The target is a bacterial mobilisation domain-containing protein: MANRIRNVQLKINLTEEEKALFEKKMKMAKCKTMNHFLRKVVSETDIYVVDLQPFREIQGLLFRYASSVNQIAKRVNSTGVIYSDDIKDMQNQIEHLSKEIWQIHSLLLGRTKEKGDGNTGIVTGC

The starting design is a 66-residue minibinder: DSETQTITINGMTFEFSEDGKKIKLTMPDGNVYSMDKDEDVSEIDLLKFALAMKDFLKELFKILEQ

In silico complex, binder last:
């Protein structure tokens, strides 16, 4: 029976692949209508906007460390000597990378902790 | 070589392109991790690469320290 309370329309243009995905997800949720499915997904899903700045920083570090490793290899190949400053630089790089990985892990853990049960994005069956 | 610097230690292979834009790590289990400075990388792939790089740096440090 049509419910007059729901009198606002939204129109969505989809590719054929997008439509197939919507229909697949609706069937997985055991919903009989797309309207019911979409309302259910929106009402039951929390939206998290992730700050990507820490991920961009770690990418820059990885390239800088790769360059440092390359220069150490060139220096050893040309001189036959391992310099103490290169050893110290390597130790500092390992420590710094470990800290950045820990910060990203803490950021991701904070997302699951804020959800409360660790099952982010789960939608109950109709 | 003119395009790629290659380092192999304890079954790990590190490759760094001459232009400084590409890194490739091959780990002892055969898994390959690569990154291109000009291509987008997913958050998960970036974390996996960072962990592989940390393992490589630790082994390199052990060799340099002795």
């Amino acid at each position: 029976m049509a419910n007059r309370i729901r009198n606002v329309q939204l129109k969505i243009n989809l590719t054929e692949e997008e439509k197939a995905l919507f229909e697949k997800k609706m069937k997985m949720a055991k919903c009989k209508t797309m309207n019911h499915f979409l309302r259910k997904v929106v009402s039951e899903t929390d939206i998290y906007v992730v700050d990507l700045q820490p991920f961009r920083e770690i990418q820059g570090l990885l390239f800088r460390y790769a360059s440092s490793v390359n220069q150490i290899a060139k220096r050893v190949n040309s001189t036959g000597v391992i310099y103490s400053d290169d050893i110290k630089d390597m130790q500092n790089q390992i420590e710094h990378l470990s800290k950045e990985i820990w910060q990203i892990h803490s950021l991701l853990l904070g997302r699951t902790k804020e959800k409360g049960d660790g099952n982010t994005g789960i939608v109950t069956g109709c | 070589d003119s395009e790629t610097q290659t380092i192999t230690i304890n079954g790990m292979t590190f490759e760094f392109s001459e232009d400084g834009k590409k890194i490739k790590l091959t780990m002892p289990d055969g898994n390959v991790y690569s990154m291109d400075k000009d291509e987008d990388v997913s958050e998960i792939d970036l974390l996996k690469f960072a962990l592989a790089m940390k393992d490589f740096l630790k082994e390199l440090f052990k060799i340099l320290e002795q």

The site is a largely helical, hydrophobic surface. One stretch of the target presents Phe55, Ile58, Leu62, Phe63, Ala66 and Val69, and another presents Ile87, Met90, Ile94, Leu97 and Ile101. The binder lays four strands against the first stretch and a long helix along both. All structures, and all judgments of whether a substitution strengthens, weakens or preserves binding, come from computation rather than measurement. Each variant is built on and compared with the incumbent, the best design so far.

## Variant 1: position 14

F14N, in the binder's second strand, is predicted to bind far worse. Phe14 covers the target's Ala66 and Val69, a nonpolar patch that a small amide probably cannot shield. The variant has no reliable modelled placement, and the starting design remains the incumbent.

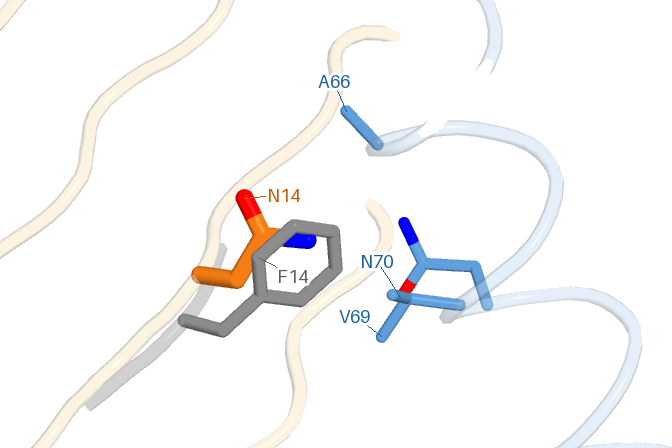
F14N is shown with the old side chain in gray, the new in orange, and target Ala66, Val69 and Asn70 in blue. Here and below, any dashes link polar atoms that lie close in one sampled model; a bond that most other predictions lack is treated as absent in the text.

## Variant 2: positions 35 and 54

Together, M35W in the fourth strand and K54Y in the helix are predicted to destabilize the complex severely. Trp35 keeps methionine's contacts with target Gln59, Leu62 and Phe63, while Tyr54 adds target Ile94 to lysine's partners Leu97, Ser98 and Ile101. Binder Phe49, however, loses target Leu62. The larger rings may crowd the interface, though neither can be blamed alone. Both are discarded.

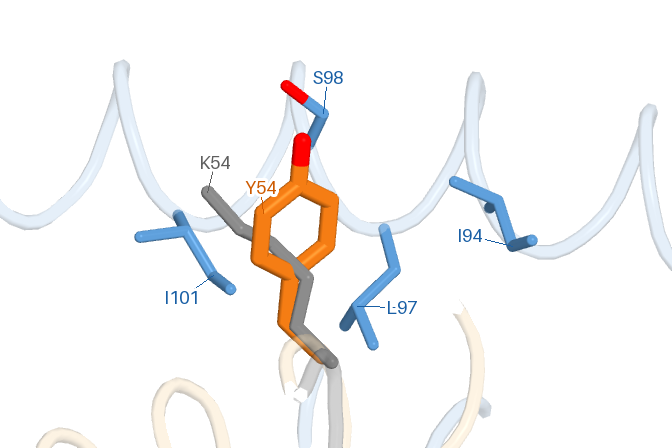
K54Y appears beside target Ile94, Leu97, Ser98 and Ile101.

## Variant 3: position 35

M35L is predicted to bind better. Leucine gives up methionine's contact with target Gln59 but retains Leu62 and Phe63. Compact and less flexible, it may fit these hydrophobic neighbours at a smaller cost in conformational freedom. This variant becomes the incumbent.

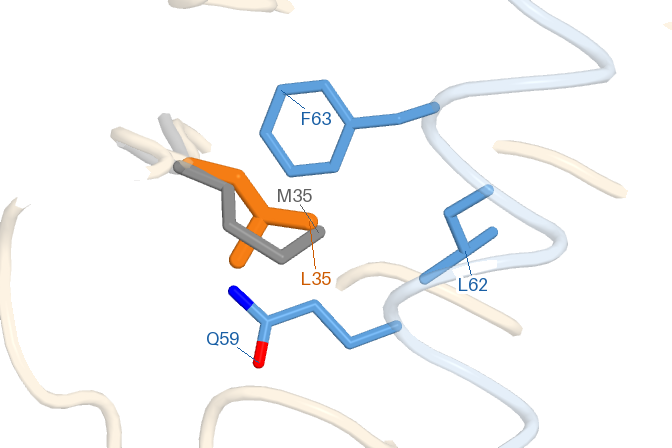
M35L faces target Gln59, Leu62 and Phe63.

## Variant 4: position 46

With L46P in its helix, the design is less likely to bind, by the model. Leu46 rests against target Phe55, Ile58 and Gln59, whereas proline only grazes Phe55, Ile58 and Leu62. Binder Leu47 gains target Ile101 and binder Lys54 loses target Leu97, suggesting that proline, which lacks a backbone hydrogen-bond donor, also disturbs the helix. Leu46 stays.

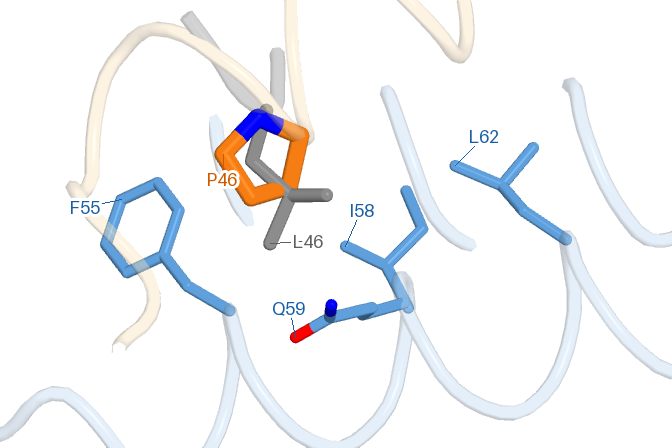
L46P is drawn with target Phe55, Ile58, Gln59 and Leu62.

## Variant 5: positions 16 and 23

Combining F16Q and I23A, in the second and third strands, makes predicted binding far worse. In the incumbent, Phe16 lies over target Ala66, Ser67 and Asn70, and Ile23 meets target Phe63 and Ala66. The model finds no dependable arrangement for the variant, plausibly because both substitutions strip nonpolar surface from one area. Neither is kept.

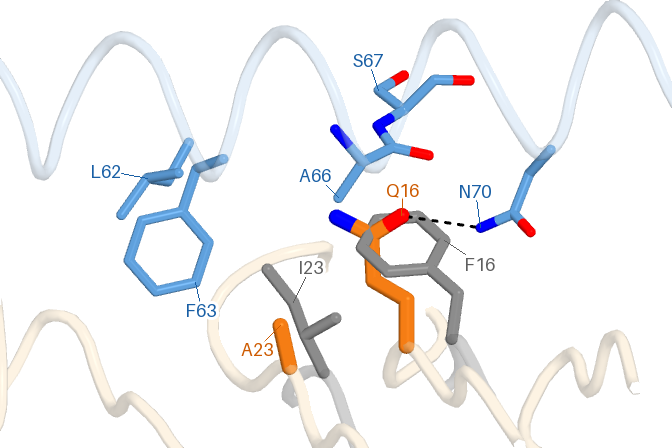
F16Q and I23A appear with target Leu62, Phe63, Ala66, Ser67 and Asn70.

## Variant 6: position 36

D36N, in the fourth strand, leaves predicted binding about the same. Aspartate and asparagine alike only brush target Gln59 and Phe63, so the charge here seems to matter little. The incumbent keeps Asp36.

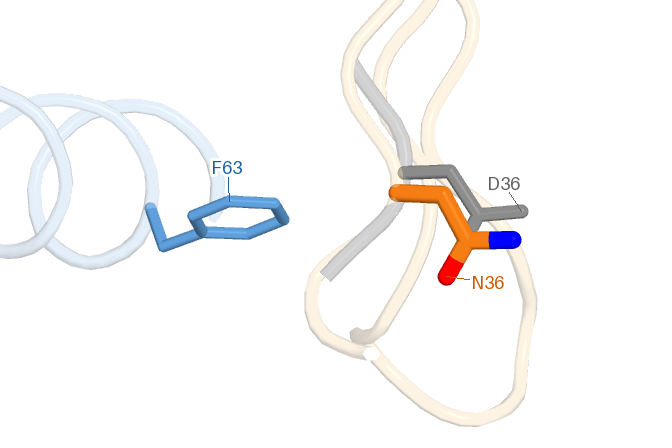
D36N is shown near target Phe63.

## Variant 7: position 5

Q5E, in the first strand, is about as likely to bind as the incumbent, by the model. Gln5 touches target Asn70 and Lys74. Glutamate retains both and adds target Ala73, a backbone hydrogen bond with Asn70 and a hydrogen bond with Asn77. These additions bring no evident benefit, perhaps because polar groups must shed water to pair. The substitution is not adopted.

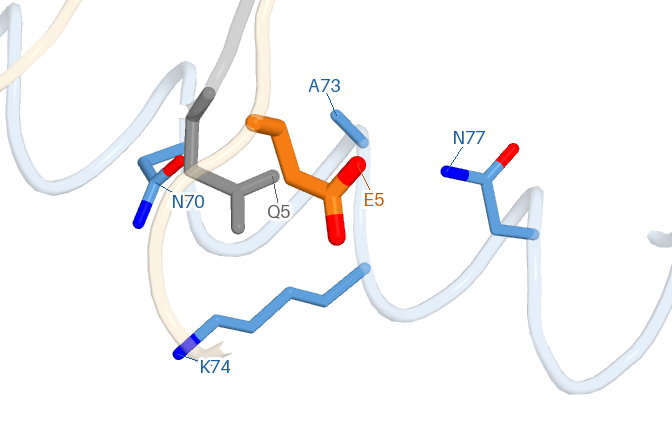
Q5E lies alongside target Asn70, Ala73, Lys74 and Asn77.

## Variant 8: positions 40 and 61

D40E in a loop and F61Y in the helix are jointly predicted to stabilize the complex. Neither acid at position 40 holds a lasting target contact, and Tyr61 meets the same target residues as phenylalanine: Ile87, Met90, Gln91 and Ile94. Elsewhere, binder Asp1 gains a backbone hydrogen bond with target Lys74. Tyrosine's hydroxyl may suit the partly polar surroundings, but the contacts do not reveal which substitution helps. Both enter the incumbent.

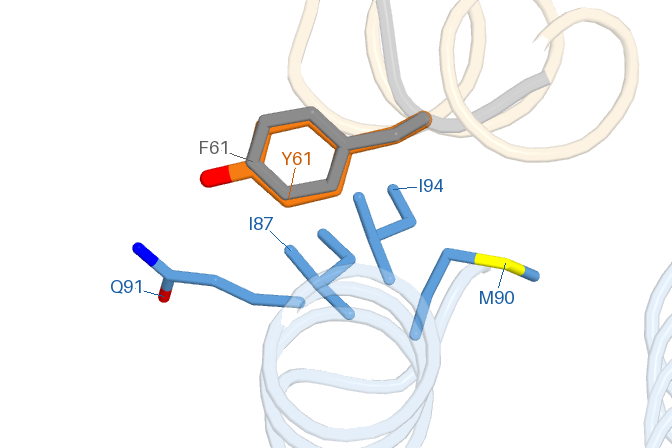
F61Y sits among target Ile87, Met90, Gln91 and Ile94.

## Variant 9: position 44

I44W, early in the helix, has essentially no effect on predicted stability. Tryptophan settles against target Leu108, which isoleucine scarcely reaches, and binder Leu47 gains target His105. Meanwhile binder Asp1 and Gln5 both lose target Lys74, so gains and losses may cancel. Ile44 is retained.

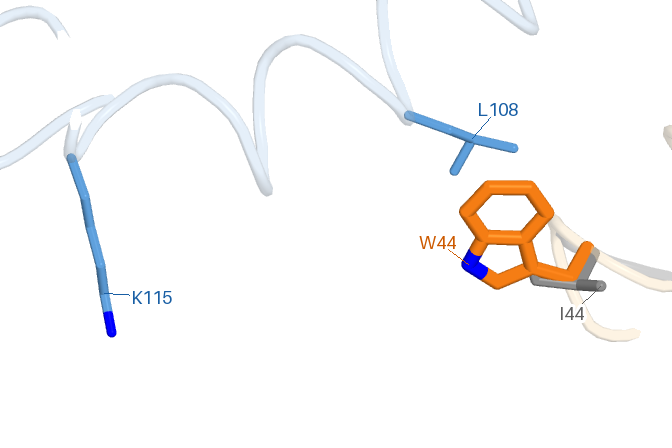
I44W is drawn with target Leu108 and Lys115.

## Variant 10: positions 50 and 61

The helix substitutions A50K and Y61W make binding far less likely, by the model, and yield no trustworthy complex. Binder Ala50 nestles among target Ile58, Leu62 and Ile101, where a long, charged lysine would probably fit badly. Tryptophan may also overfill tyrosine's place beside target Met90 and Ile94. The effects cannot be separated, and both substitutions are dropped.

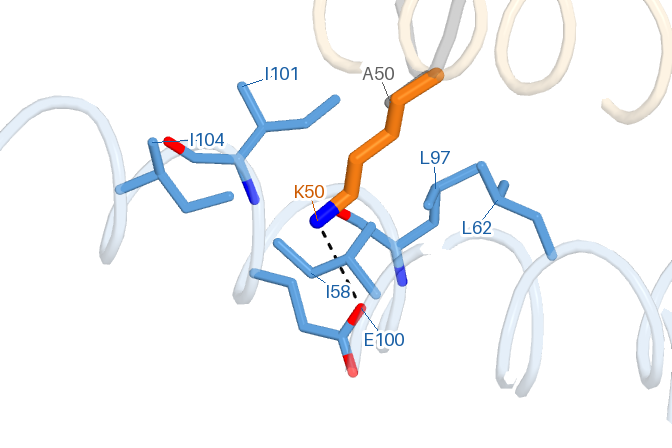
A50K appears amid target Ile58, Leu62, Leu97, Glu100, Ile101 and Ile104.

## Variant 11: positions 53 and 54

A variant carrying M53S and K54Q, in mid-helix, is predicted to bind far worse. Met53 spans target Leu62, Tyr65, Ala66 and Leu97; serine keeps only Tyr65, with which it forms a hydrogen bond. Gln54 trades lysine's packing against target Leu97, Ser98 and Ile101 for a hydrogen bond to Ser98. The new bonds apparently cannot repay the lost hydrophobic burial, and the incumbent stands.

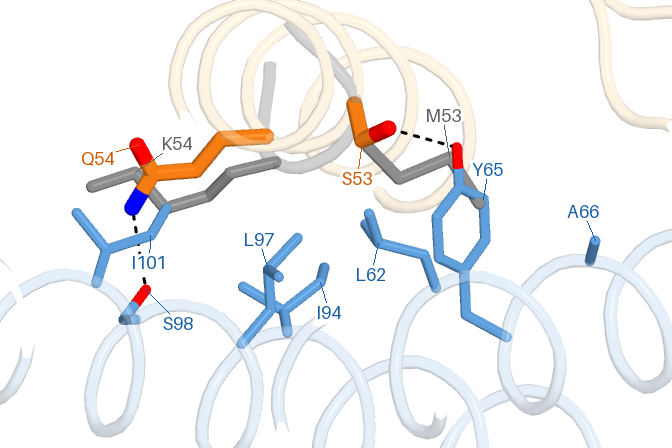
M53S and K54Q face target residues including Leu62, Tyr65, Leu97 and Ser98.

## Variant 12: positions 35 and 54

L35P with K54I is predicted to destabilize the complex greatly. Pro35 holds target Phe63 but loses Leu62, while Ile54 keeps lysine's partners. A salt bridge from binder Glu43 to target Arg111 also disappears. Proline may distort the fourth strand, and β-branched isoleucine is not ideal in a helix, so either could contribute. The pair is set aside.

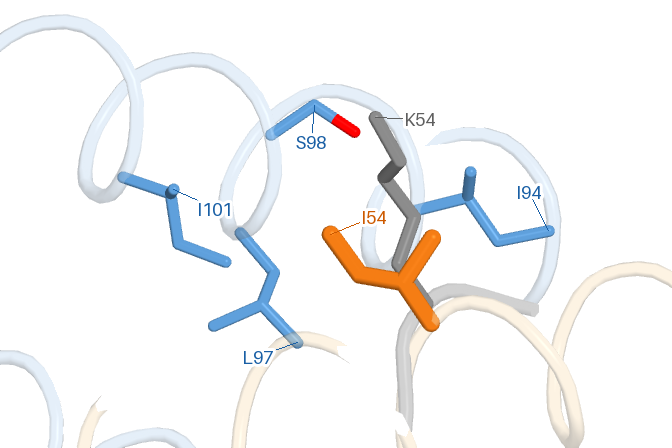
K54I is shown against target Ile94, Leu97, Ser98 and Ile101.

## Variant 13: positions 23 and 44

Predicted binding is far worse with I23G and I44V, and the binder's placement becomes uncertain. Ile23 covers target Phe63 and Ala66, whereas Ile44 merely skims target Leu108. Removing the third-strand side chain is the more plausible cause, though it is not tested alone. Both isoleucines stay.

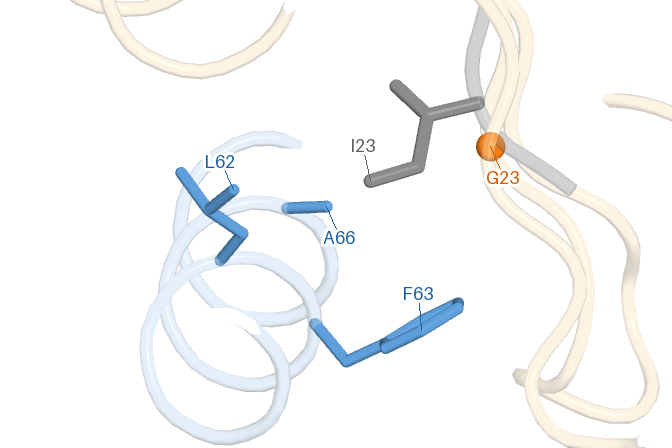
I23G appears opposite target Leu62, Phe63 and Ala66.

## Variant 14: position 35

By the model, L35D is far less likely to bind. Aspartate forms a hydrogen bond with target Gln59 and still touches Phe63, but loses Leu62. The binder shifts, and its Asp1, Gln5 and Ile7 lose contacts at target Ala73 and Lys74. A charge seems poorly tolerated against this hydrophobic patch, and Leu35 remains.

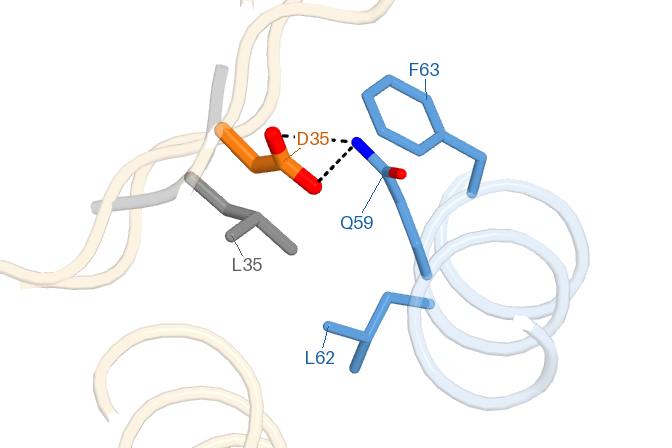
L35D is drawn beside target Gln59, Leu62 and Phe63.

## Variant 15: positions 14 and 64

F14V and L64A together are predicted to bind far worse, with no well-defined complex. In the incumbent, Phe14 covers target Ala66 and Val69, and Leu64, near the helix end, reaches Ile82 in a target loop. Both replacements are nonpolar but shorter, suggesting that size matters at one or both positions. Neither is carried forward.

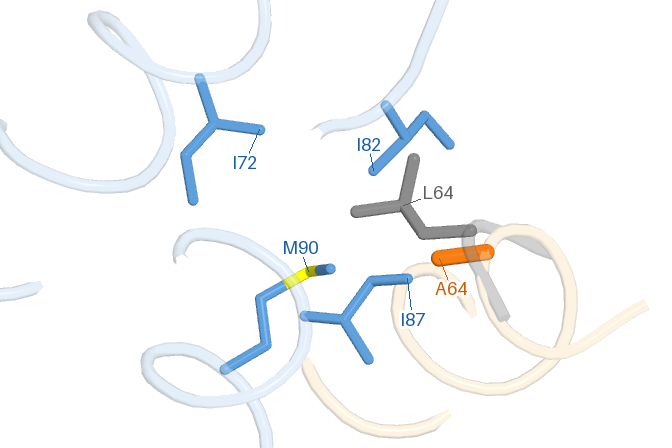
L64A is shown with target Ile72, Ile82, Ile87 and Met90.

## Variant 16: positions 53 and 54

M53F combined with K54L is predicted to bind better. Phe53 keeps target Leu62, Tyr65 and Ala66 but releases Leu97, while Leu54 holds target Leu97, Ser98 and Ile101 and adds Ile94. Binder Leu64 gains target Ile87, and binder Leu57 loses target Met90. An aromatic ring beside Tyr65 and an uncharged, helix-favoring leucine plausibly suit this surface, although their separate shares are unknown. Both are kept.

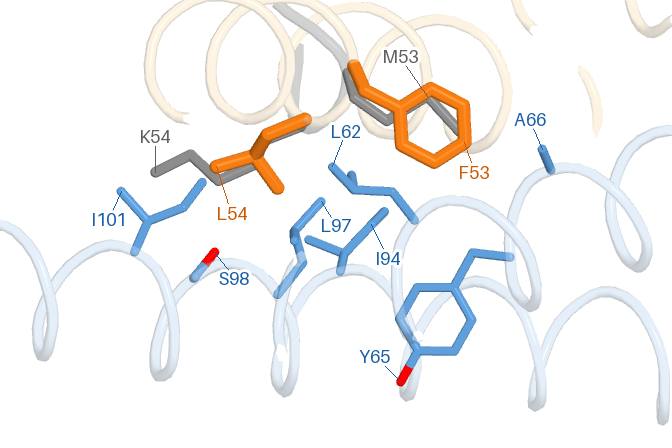
M53F and K54L face target residues including Leu62, Tyr65, Ile94 and Ile101.

## The resulting design

Variant 16 is the best overall, carrying M35L, D40E, M53F, K54L and F61Y, and is predicted to bind far better than the starting design, with a confidently modelled interface.

Its sequence is: DSETQTITINGMTFEFSEDGKKIKLTMPDGNVYSLDKDEEVSEIDLLKFALAFLDFLKELYKILEQ

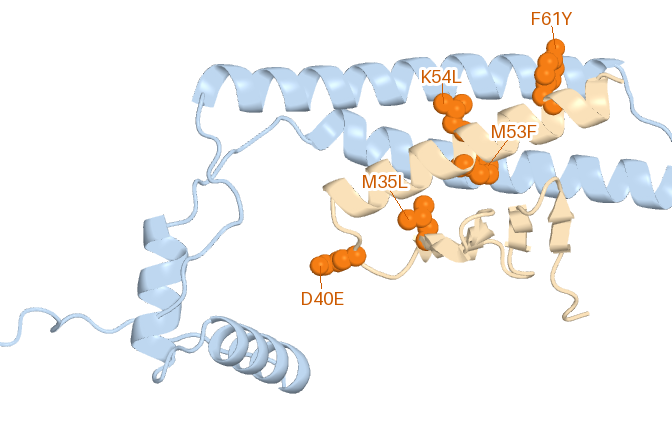
The whole final complex shows the target in pale blue and the binder in pale orange, with side chains that differ from the start as orange spheres.

## What the target wants

The predictions favor broad hydrophobic coverage from both sheet and helix. In the binder's sheet, this means aromatic rings at positions 14 and 16, around target Ala66, and branched aliphatic side chains at 23 and 35, against target Phe63. The evidence is clearest for Phe14 and Leu35, whose positions are tested singly.

In the binder's helix, the predictions favor leucine at 46, against target Phe55 and Ile58. Paired substitutions further suggest a small residue at 50, phenylalanine and leucine at 53 and 54, tyrosine at 61 and leucine at 64.

Binder positions 5, 36 and 44 each tolerate a substitution without predicted gain. The model disfavors variants that put proline into interface strands or helices, place charge against the patch around target Leu62, sharply trim hydrophobic side chains, or exchange nonpolar packing for hydrogen bonds.